Mutating a two-helix minibinder against PACRG

Our target was PACRG, the Parkin co-regulated gene protein, from the bony fish group Clupeocephala. The sequence may represent just one domain.

Target: SCAIQVGGFLQLCGRLLQVDIEKLDYYHYLPLFFDGLCETEHPYEFFARQGIHDMLEHGGSKILPTVPQLIIPIKNALNTRNRQVICTTLKVLQHLVVSGEMVGEALVPYYRQILPILNIFKNINNPS

Starting binder: SKRMRRLKKRFKRIMRNITKRYKKRLKKRLKKREGGKSEEEIKAEIIAELQKEFAEELKKLFGL

Predicted starting complex, target first:
């Protein structure tokens, strides 16, 4: 169902935020959306995912300084032990790593808290 | 920080209010449905409405 909405809904969210994207305070706002990773109720879950996607696509160099503040939301989401939440969080992590220069390197100090869950999930259900 | 904590509370309130509106509108429209529209079509219509409402709330939260 999420795939059916990707083109139209993501474009609309991006356009609304893009009107003032230059004024967006990534340091404060990106972690707010990441706090929604552990939510399972529709459309809270959906809007959080779409907001993360849009901000990571358009954030450029603004993303790197936020990385330390994203770790707790990511850890909380992985600790839910909820398959759907973990799957979504893994996709967000993949996007985060490629979203900006040096972001993957910034995550290295924290990977002990993240990688064991990722390896287990990758081997069993989502090898990508 | 106190500022970050207040922003988190306001953001969560916005998201929970939108979730409540979704559930109310879905329940009402599914009860009054005469056929023709699928459940998925009704859900998509409500999401489109709520996306606009969400954007307006975000503008207020962001000070834009």
């Amino acid at each position: 169902s999420c795939a059916i909405q990707v083109g139209g809904f993501l474009q609309l969210c991006g356009r609304l935020l893009q009107v003032d994207i230059e004024k967006l305070d990534y340091y404060h706002y990106l972690p707010l959306f990441f706090d929604g990773l552990c939510e399972t109720e529709h459309p809270y879950e959906f809007f959080a995912r779409q907001g993360i996607h849009d901000m990571l696509e358009h954030g450029g160099s603004k993303i790197l300084p936020t990385v330390p503040q994203l770790i707790i939301p990511i850890k909380n989401a992985l600790n839910t032990r909820n398959r759907q939440v973990i799957c979504t969080t893994l996709k967000v992590l993949q996007h985060l790593v490629v979203s900006g220069e040096m972001v993957g390197e910034a995550l290295v100090p924290y990977y002990r808290q993240i990688l064991p869950i990722l390896n287990i999930f990758k081997n069993i259900n989502n090898p990508s | 920080s106190k500022r970050m904590r207040r922003l988190k509370k306001r953001f969560k309130r916005i998201m929970r209010n939108i979730t409540k509106r979704y559930k109310k509108r879905l329940k009402k429209r599914l009860k009054k449905r005469e056929g023709g529209k699928s459940e998925e079509e009704i859900k998509a219509e409500i999401i489109a409405e709520l996306q606009k409402e969400f954007a307006e709330e975000l503008k207020k939260l962001f000070g834009l």

The site was largely helical. The target's Leu32, Phe33, Tyr44 and Phe47 formed a hydrophobic surface, bordered by Asp35 and a loop carrying Glu39, Glu41, His42 and Pro43. The 64-residue binder laid both helices against it.

Every structure and outcome here came from computation, and none from a laboratory measurement. Each mutant was built on the best design so far, the incumbent, and compared with it. Mutated positions always belong to the binder, and their contact partners to the target unless stated otherwise.

1. We begin with Phe11 to Ile, in the first helix, where the ring had rested on Leu32 and Phe33. With this mutation, the binder was predicted to grip the target far worse. No reliable pose emerged. The shorter, branched isoleucine probably could not cover the same surface.

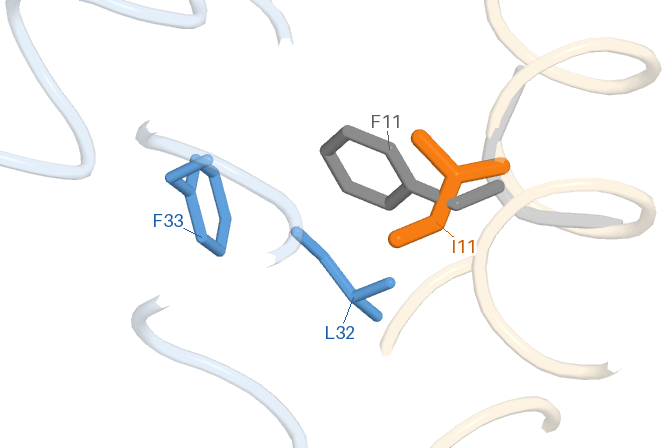
Phe11 to Ile, overlaid on the earlier pose near Leu32 and Phe33, with the old side chain gray, the new one orange and target residues blue. Dashes in these pictures mark polar contacts in a single prediction; the text goes by what most predictions agree on, which may be fewer bonds.

2. Leu58 to Val changed a second-helix residue that touched Phe33. If adopted, it would have left the incumbent much the better binder, by prediction. Valine made no consistent target contact, and the binder's Ile47 lost His42 while its Gln51 lost Phe9. Valine was probably too short, and it also suits helices less well.

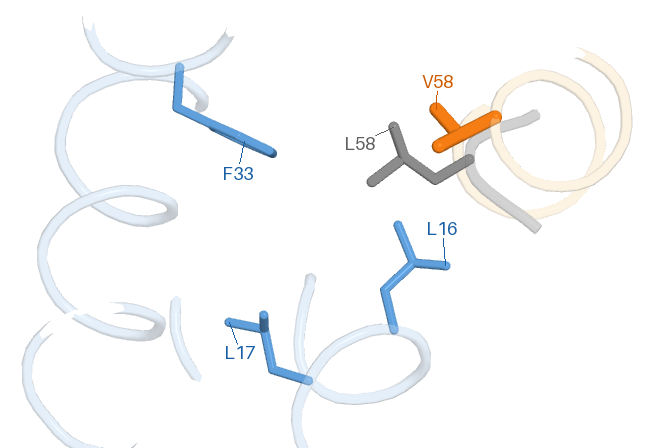
Leu58 to Val, with the target's Leu16, Leu17 and Phe33.

3. Phe11 to Tyr added a hydroxyl to the ring lying on Leu32 and Phe33. Predicted affinity fell sharply. Tyrosine kept both partners, while the binder's Phe62 gained Phe33 and its Leu7 lost His28. Those shifts hardly explained the drop, though burying a polar hydroxyl may have been costly.

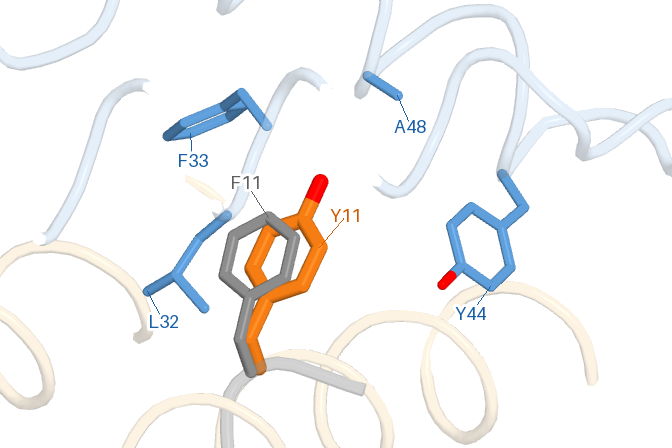
Phe11 to Tyr, with the target's Leu32, Phe33, Tyr44 and Ala48.

4. Lys8, in the first helix, lay against Leu32 and formed a salt bridge with Asp35. Lys8 to Tyr: modelled binding deteriorated badly. The binder took a different pose, with tyrosine against Pro43, Tyr44 and Phe47. Losing the charge pair may have freed it to move.

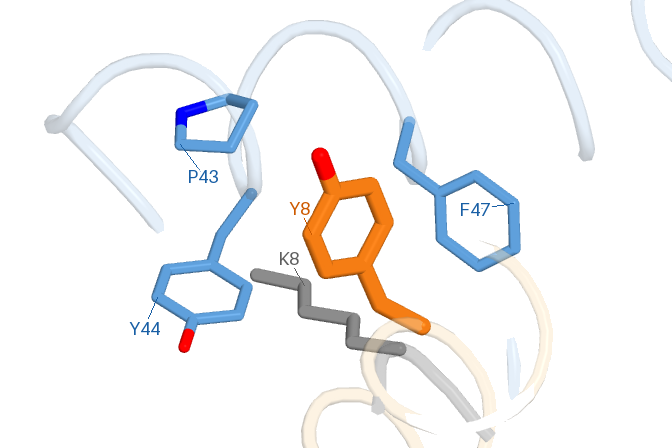
Lys8 to Tyr, with the old binder overlaid on the new pose beside the target's Pro43, Tyr44 and Phe47.

5. Gln51 to Ala trimmed a second-helix side chain that met Phe9, Leu12 and Phe47. With alanine, the expected grip was about the same, so the incumbent stayed. Alanine kept only Phe47, but the binder's Ile47 picked up that ring and its Lys59 reached Val19. Either the glutamine contributed little or these contacts compensated.

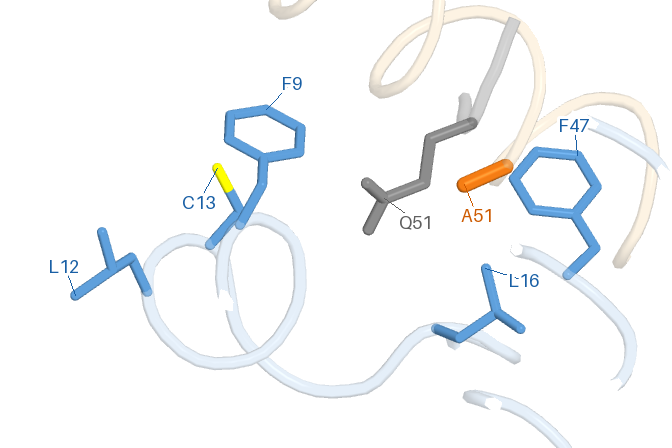
Gln51 to Ala, with the target's Phe9, Leu12 and Phe47.

6. Thr19 to Arg altered the first helix where it touched Glu41 and Pro43. Had we taken it forward, the incumbent would have remained far superior in predicted binding. The mutant could not be placed with confidence. A positive charge looked well suited to this acidic loop, but arginine may have been too large.

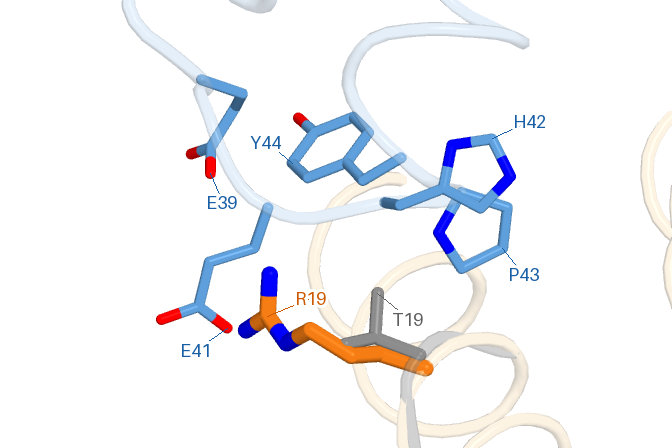
Thr19 to Arg, with the target's Glu39, Glu41, Pro43 and Tyr44.

7. Phe54 to Pro replaced a second-helix ring that contacted Phe33 and Phe47. Computed affinity dropped steeply. The binder sat differently, with proline just grazing Gln94. Proline cannot donate a backbone hydrogen bond, so it probably disturbed the helix as well as removing hydrophobic surface.

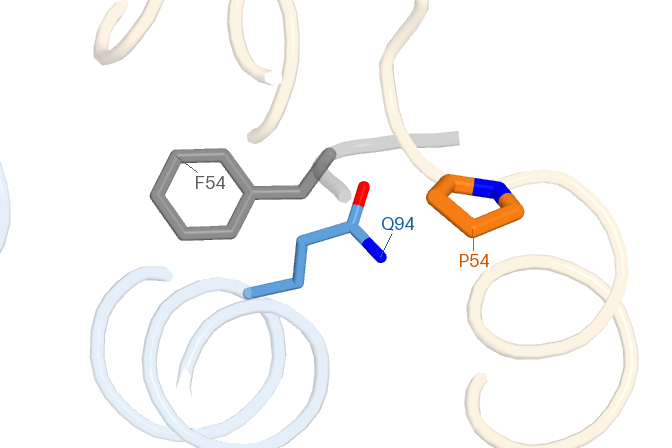
Phe54 to Pro, with the old binder overlaid on the new pose near the target's Gln94.

8. Back to the glutamine among Phe9, Leu12 and Phe47. Gln51 to Leu: predicted binding held steady, and the incumbent was retained. Leucine traded Leu12 for Cys13, which the binder's Ala55 also reached. A nonpolar side chain suited these neighbors, but apparently offered no net advantage.

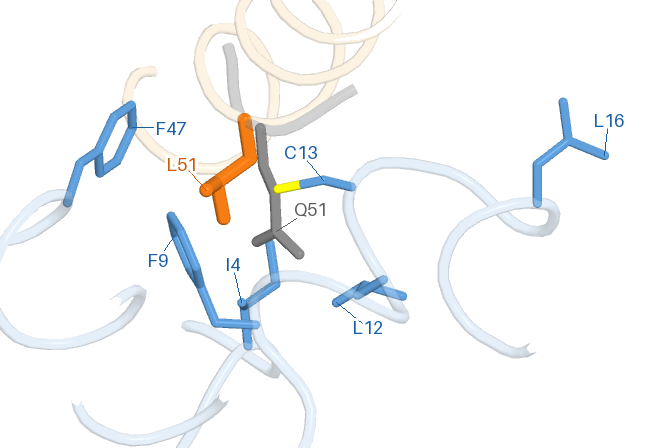
Gln51 to Leu, with the target's Phe9, Leu12, Cys13 and Phe47.

9. Lys12 to Leu changed a first-helix residue that only brushed Tyr44. With leucine, the modelled grip was far worse. There was no trustworthy pose, and so faint a contact did not explain why. Perhaps the lysine's charge helped beside this acidic part of the target.

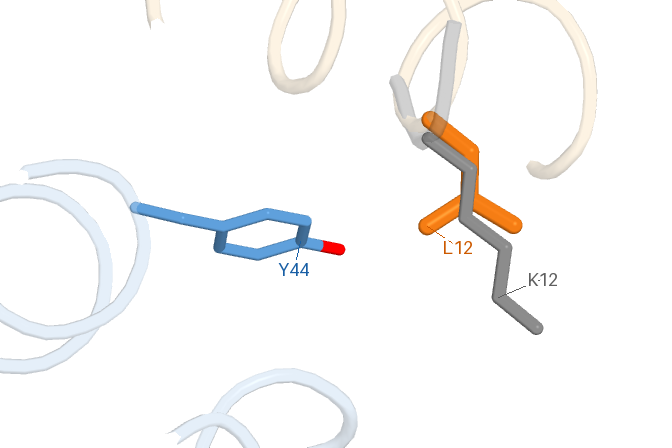
Lys12 to Leu, with the target's Tyr44.

10. Gln51 to Lys put a charge where glutamine had met Phe9, Leu12 and Phe47. If it had gone ahead, the incumbent would still have been the better predicted binder. Lysine lay against Leu16 and Phe47, and the binder's Phe62 gained Leu32. This nonpolar patch had accepted alanine and leucine, but probably offered a charge no partner.

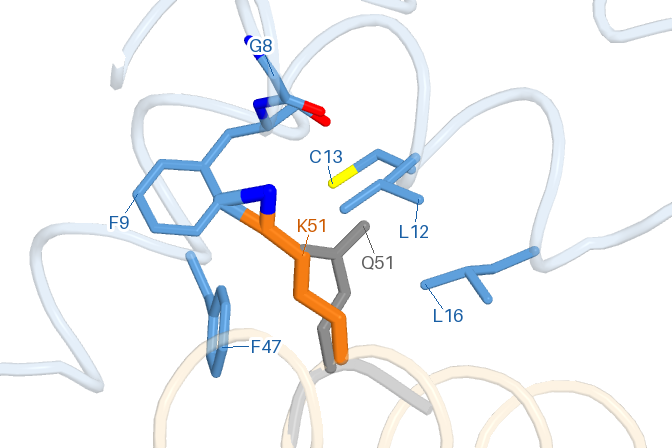
Gln51 to Lys, with the target's Phe9, Leu12, Leu16 and Phe47.

11. Leu50 to Lys replaced a second-helix contact with Phe47. Predicted affinity went down a long way. Lysine still reached the ring, but the binder's Met15 lost Ala48 and its Ile18 lost Phe47. The charge seemed to unsettle a hydrophobic cluster shared by both helices.

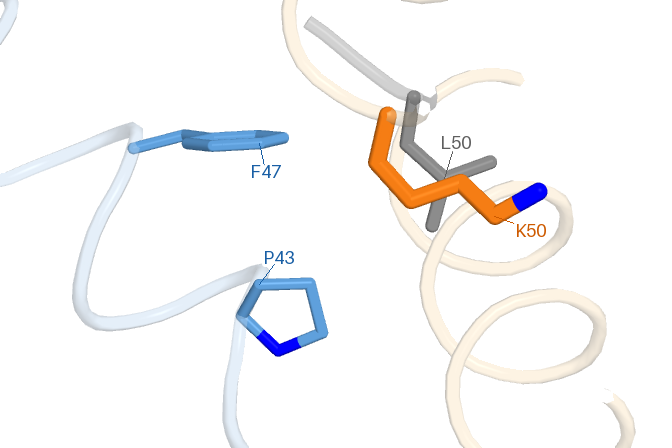
Leu50 to Lys, with the target's Pro43 and Phe47.

12. We returned to the lysine that lay on Leu32 and paired with Asp35. Lys8 to Leu: computed binding deteriorated severely. No dependable pose was found. Leucine could in principle pack against Leu32, but like tyrosine it had no charge to offer Asp35.

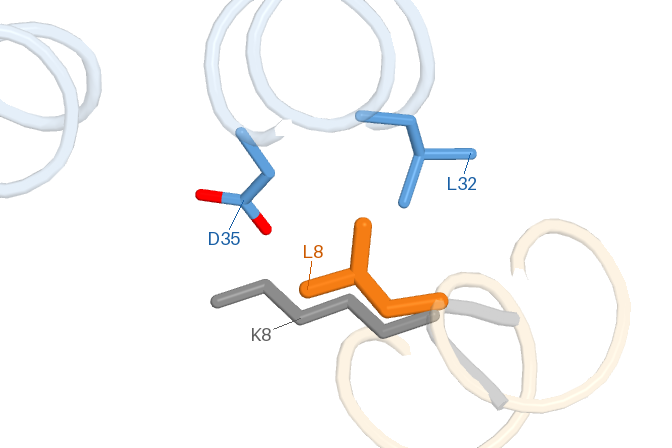
Lys8 to Leu, overlaid on the earlier pose beside the target's Leu32 and Asp35.

13. Leu61 to Tyr enlarged a residue late in the second helix that scarcely met Tyr29. With tyrosine, the binder was expected to hold the target much less well. Its placement was uncertain, and the contacts gave no explanation. The ring may have disturbed packing within the binder itself.

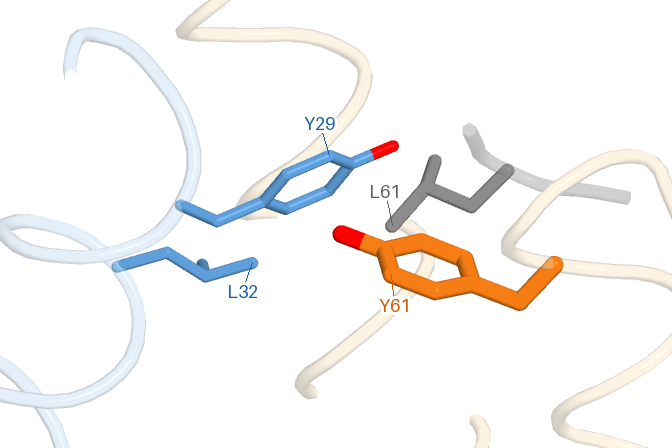
Leu61 to Tyr, with the target's Tyr29 and Leu32.

14. Lys8 to Arg swapped the basic group at the position touching Leu32 and bridging to Asp35. Once it went ahead, the incumbent was outperformed in predicted binding, and this mutant took its place. Arginine kept the Leu32 contact and the salt bridge, and also packed against Asp35. Its broad guanidinium probably engaged the carboxylate more fully, preserving the charge that tyrosine and leucine had lacked.

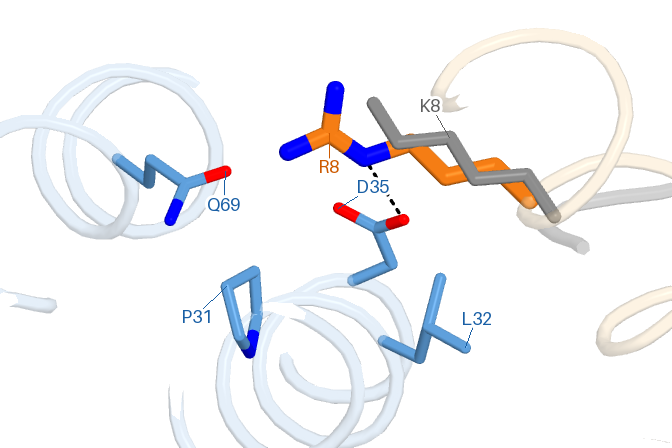
Lys8 to Arg, with the target's Pro31, Leu32, Asp35 and Gln69.

15. Thr19 to Phe was made on the Arg8 incumbent, in which the threonine rested on Pro43. Predicted affinity fell heavily. As with arginine here, no convincing pose appeared. Two chemically different large residues had fared alike, suggesting little room against the loop.

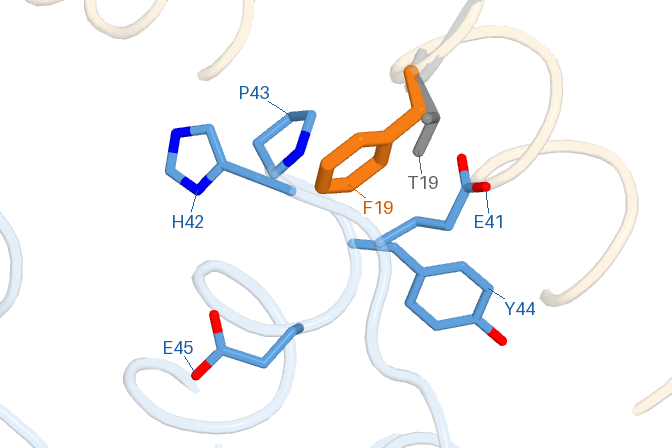
Thr19 to Phe, overlaid on the earlier pose beside the target's Glu41, His42, Pro43 and Tyr44.

16. Met4, early in the first helix, lay across His28, Pro31 and Leu32. Met4 to Arg: modelled binding stayed about level, and the mutation was not kept. Arginine exchanged those contacts for a hydrogen bond to Gln69, while the binder's Arg8 stopped packing against Asp35. At this edge, the polar gain may have offset the lost packing.

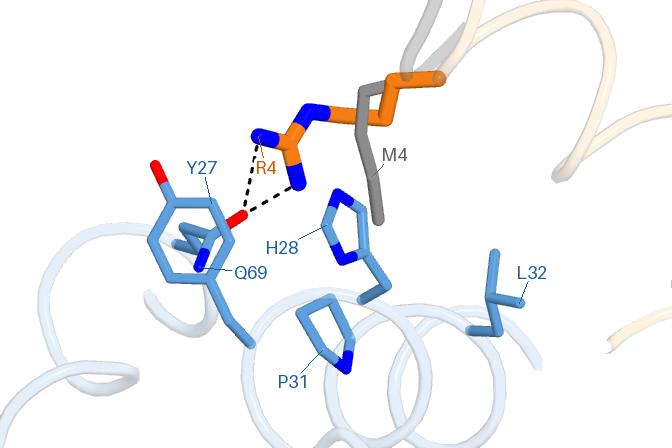
Met4 to Arg, with the target's His28, Pro31, Leu32 and Gln69.

17. Tyr22 to Gln removed a first-helix ring that covered His42 and Pro43. With glutamine, the predicted grip was far weaker. It retained only Pro43, which the binder's Thr19 no longer touched. Aromatic rings pack well against proline and histidine, and a flexible amide was probably a poor substitute.

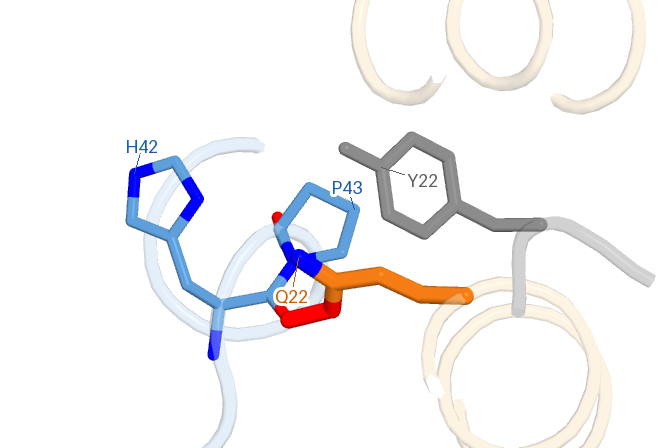
Tyr22 to Gln, with the target's His42 and Pro43.

18. Gln51 to Phe introduced a ring where glutamine had touched Phe9, Leu12 and Phe47. Had it been adopted, the incumbent would have been the stronger binder in the model. Phenylalanine kept those partners and added Cys13, but the binder's Leu7 lost Leu32 and its Thr19 lost Pro43. Unlike alanine or leucine, it may have been bulky enough to lever the first helix away.

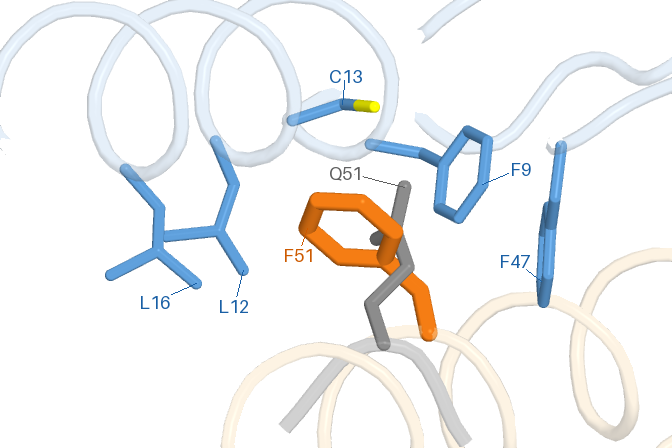
Gln51 to Phe, with the target's Phe9, Leu12, Cys13 and Phe47.

19. Phe54 to Leu shrank the second-helix residue that contacted Phe33 and Phe47. Predicted affinity went up, and this mutant became the incumbent. Leucine touched only Phe47, so its own contacts did not explain the gain. Unlike proline, it favors a helix, and its smaller size may have let neighboring residues settle more comfortably.

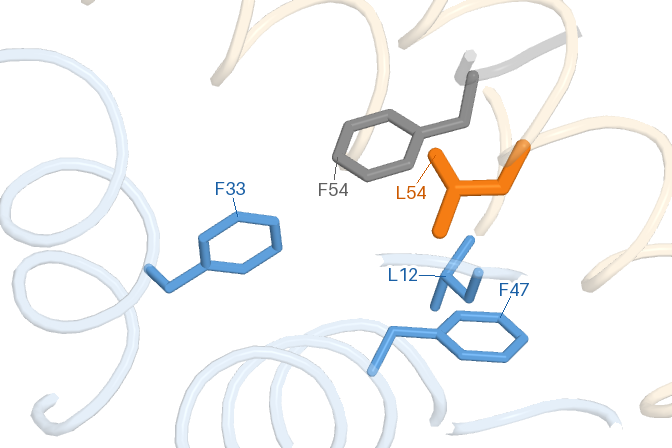
Phe54 to Leu, with the target's Leu12, Phe33 and Phe47.

The best design overall therefore carried Lys8 to Arg and Phe54 to Leu. It was predicted to bind far better than the starting design, with a confidently modelled interface.

Final binder: SKRMRRLRKRFKRIMRNITKRYKKRLKKRLKKREGGKSEEEIKAEIIAELQKELAEELKKLFGL

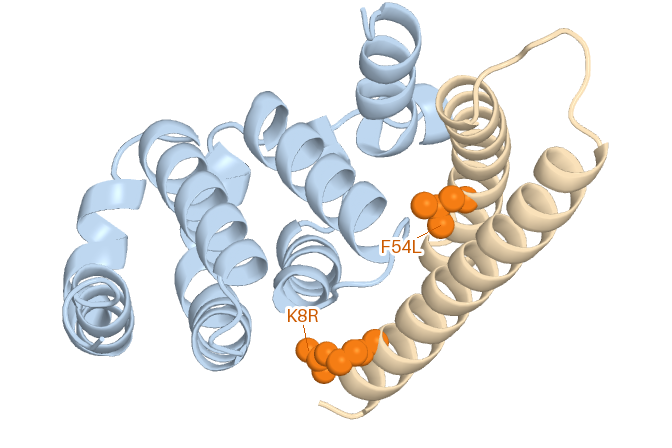
The final complex, with the target pale blue, the binder pale orange and the side chains that differ from the start as orange spheres.

So what did this target want? The predictions favored a hydrophobic center, with the binder's Phe11 on Leu32 and Phe33, Leu58 reaching Phe33 and Leu17, and Leu50 and Leu54 against Phe47. Fit seemed to matter more than bulk: phenylalanine beat isoleucine and tyrosine at 11, while leucine beat valine at 58 and phenylalanine at 54. The binder's Leu7, Met15, Ile18, Ile47 and Phe62 also packed against the target, but were never varied.

At the rim, the predictions favored a positive charge at binder position 8, preferably arginine, facing the target's Asp35. The binder's Arg3, Arg16 and Lys23 formed further, untested salt bridges with Asp25, Glu39 and Glu41. Against the target's His42 and Pro43, the preference was for a small residue at 19 and an aromatic ring at 22.

Binder position 4 tolerated arginine, and 51 tolerated alanine or leucine. The predictions argued against lysine at 50 or 51, phenylalanine at 51, proline at 54, large residues at 19 and loss of charge at 8. They also favored keeping Lys12 and Leu61, however slight their contacts looked.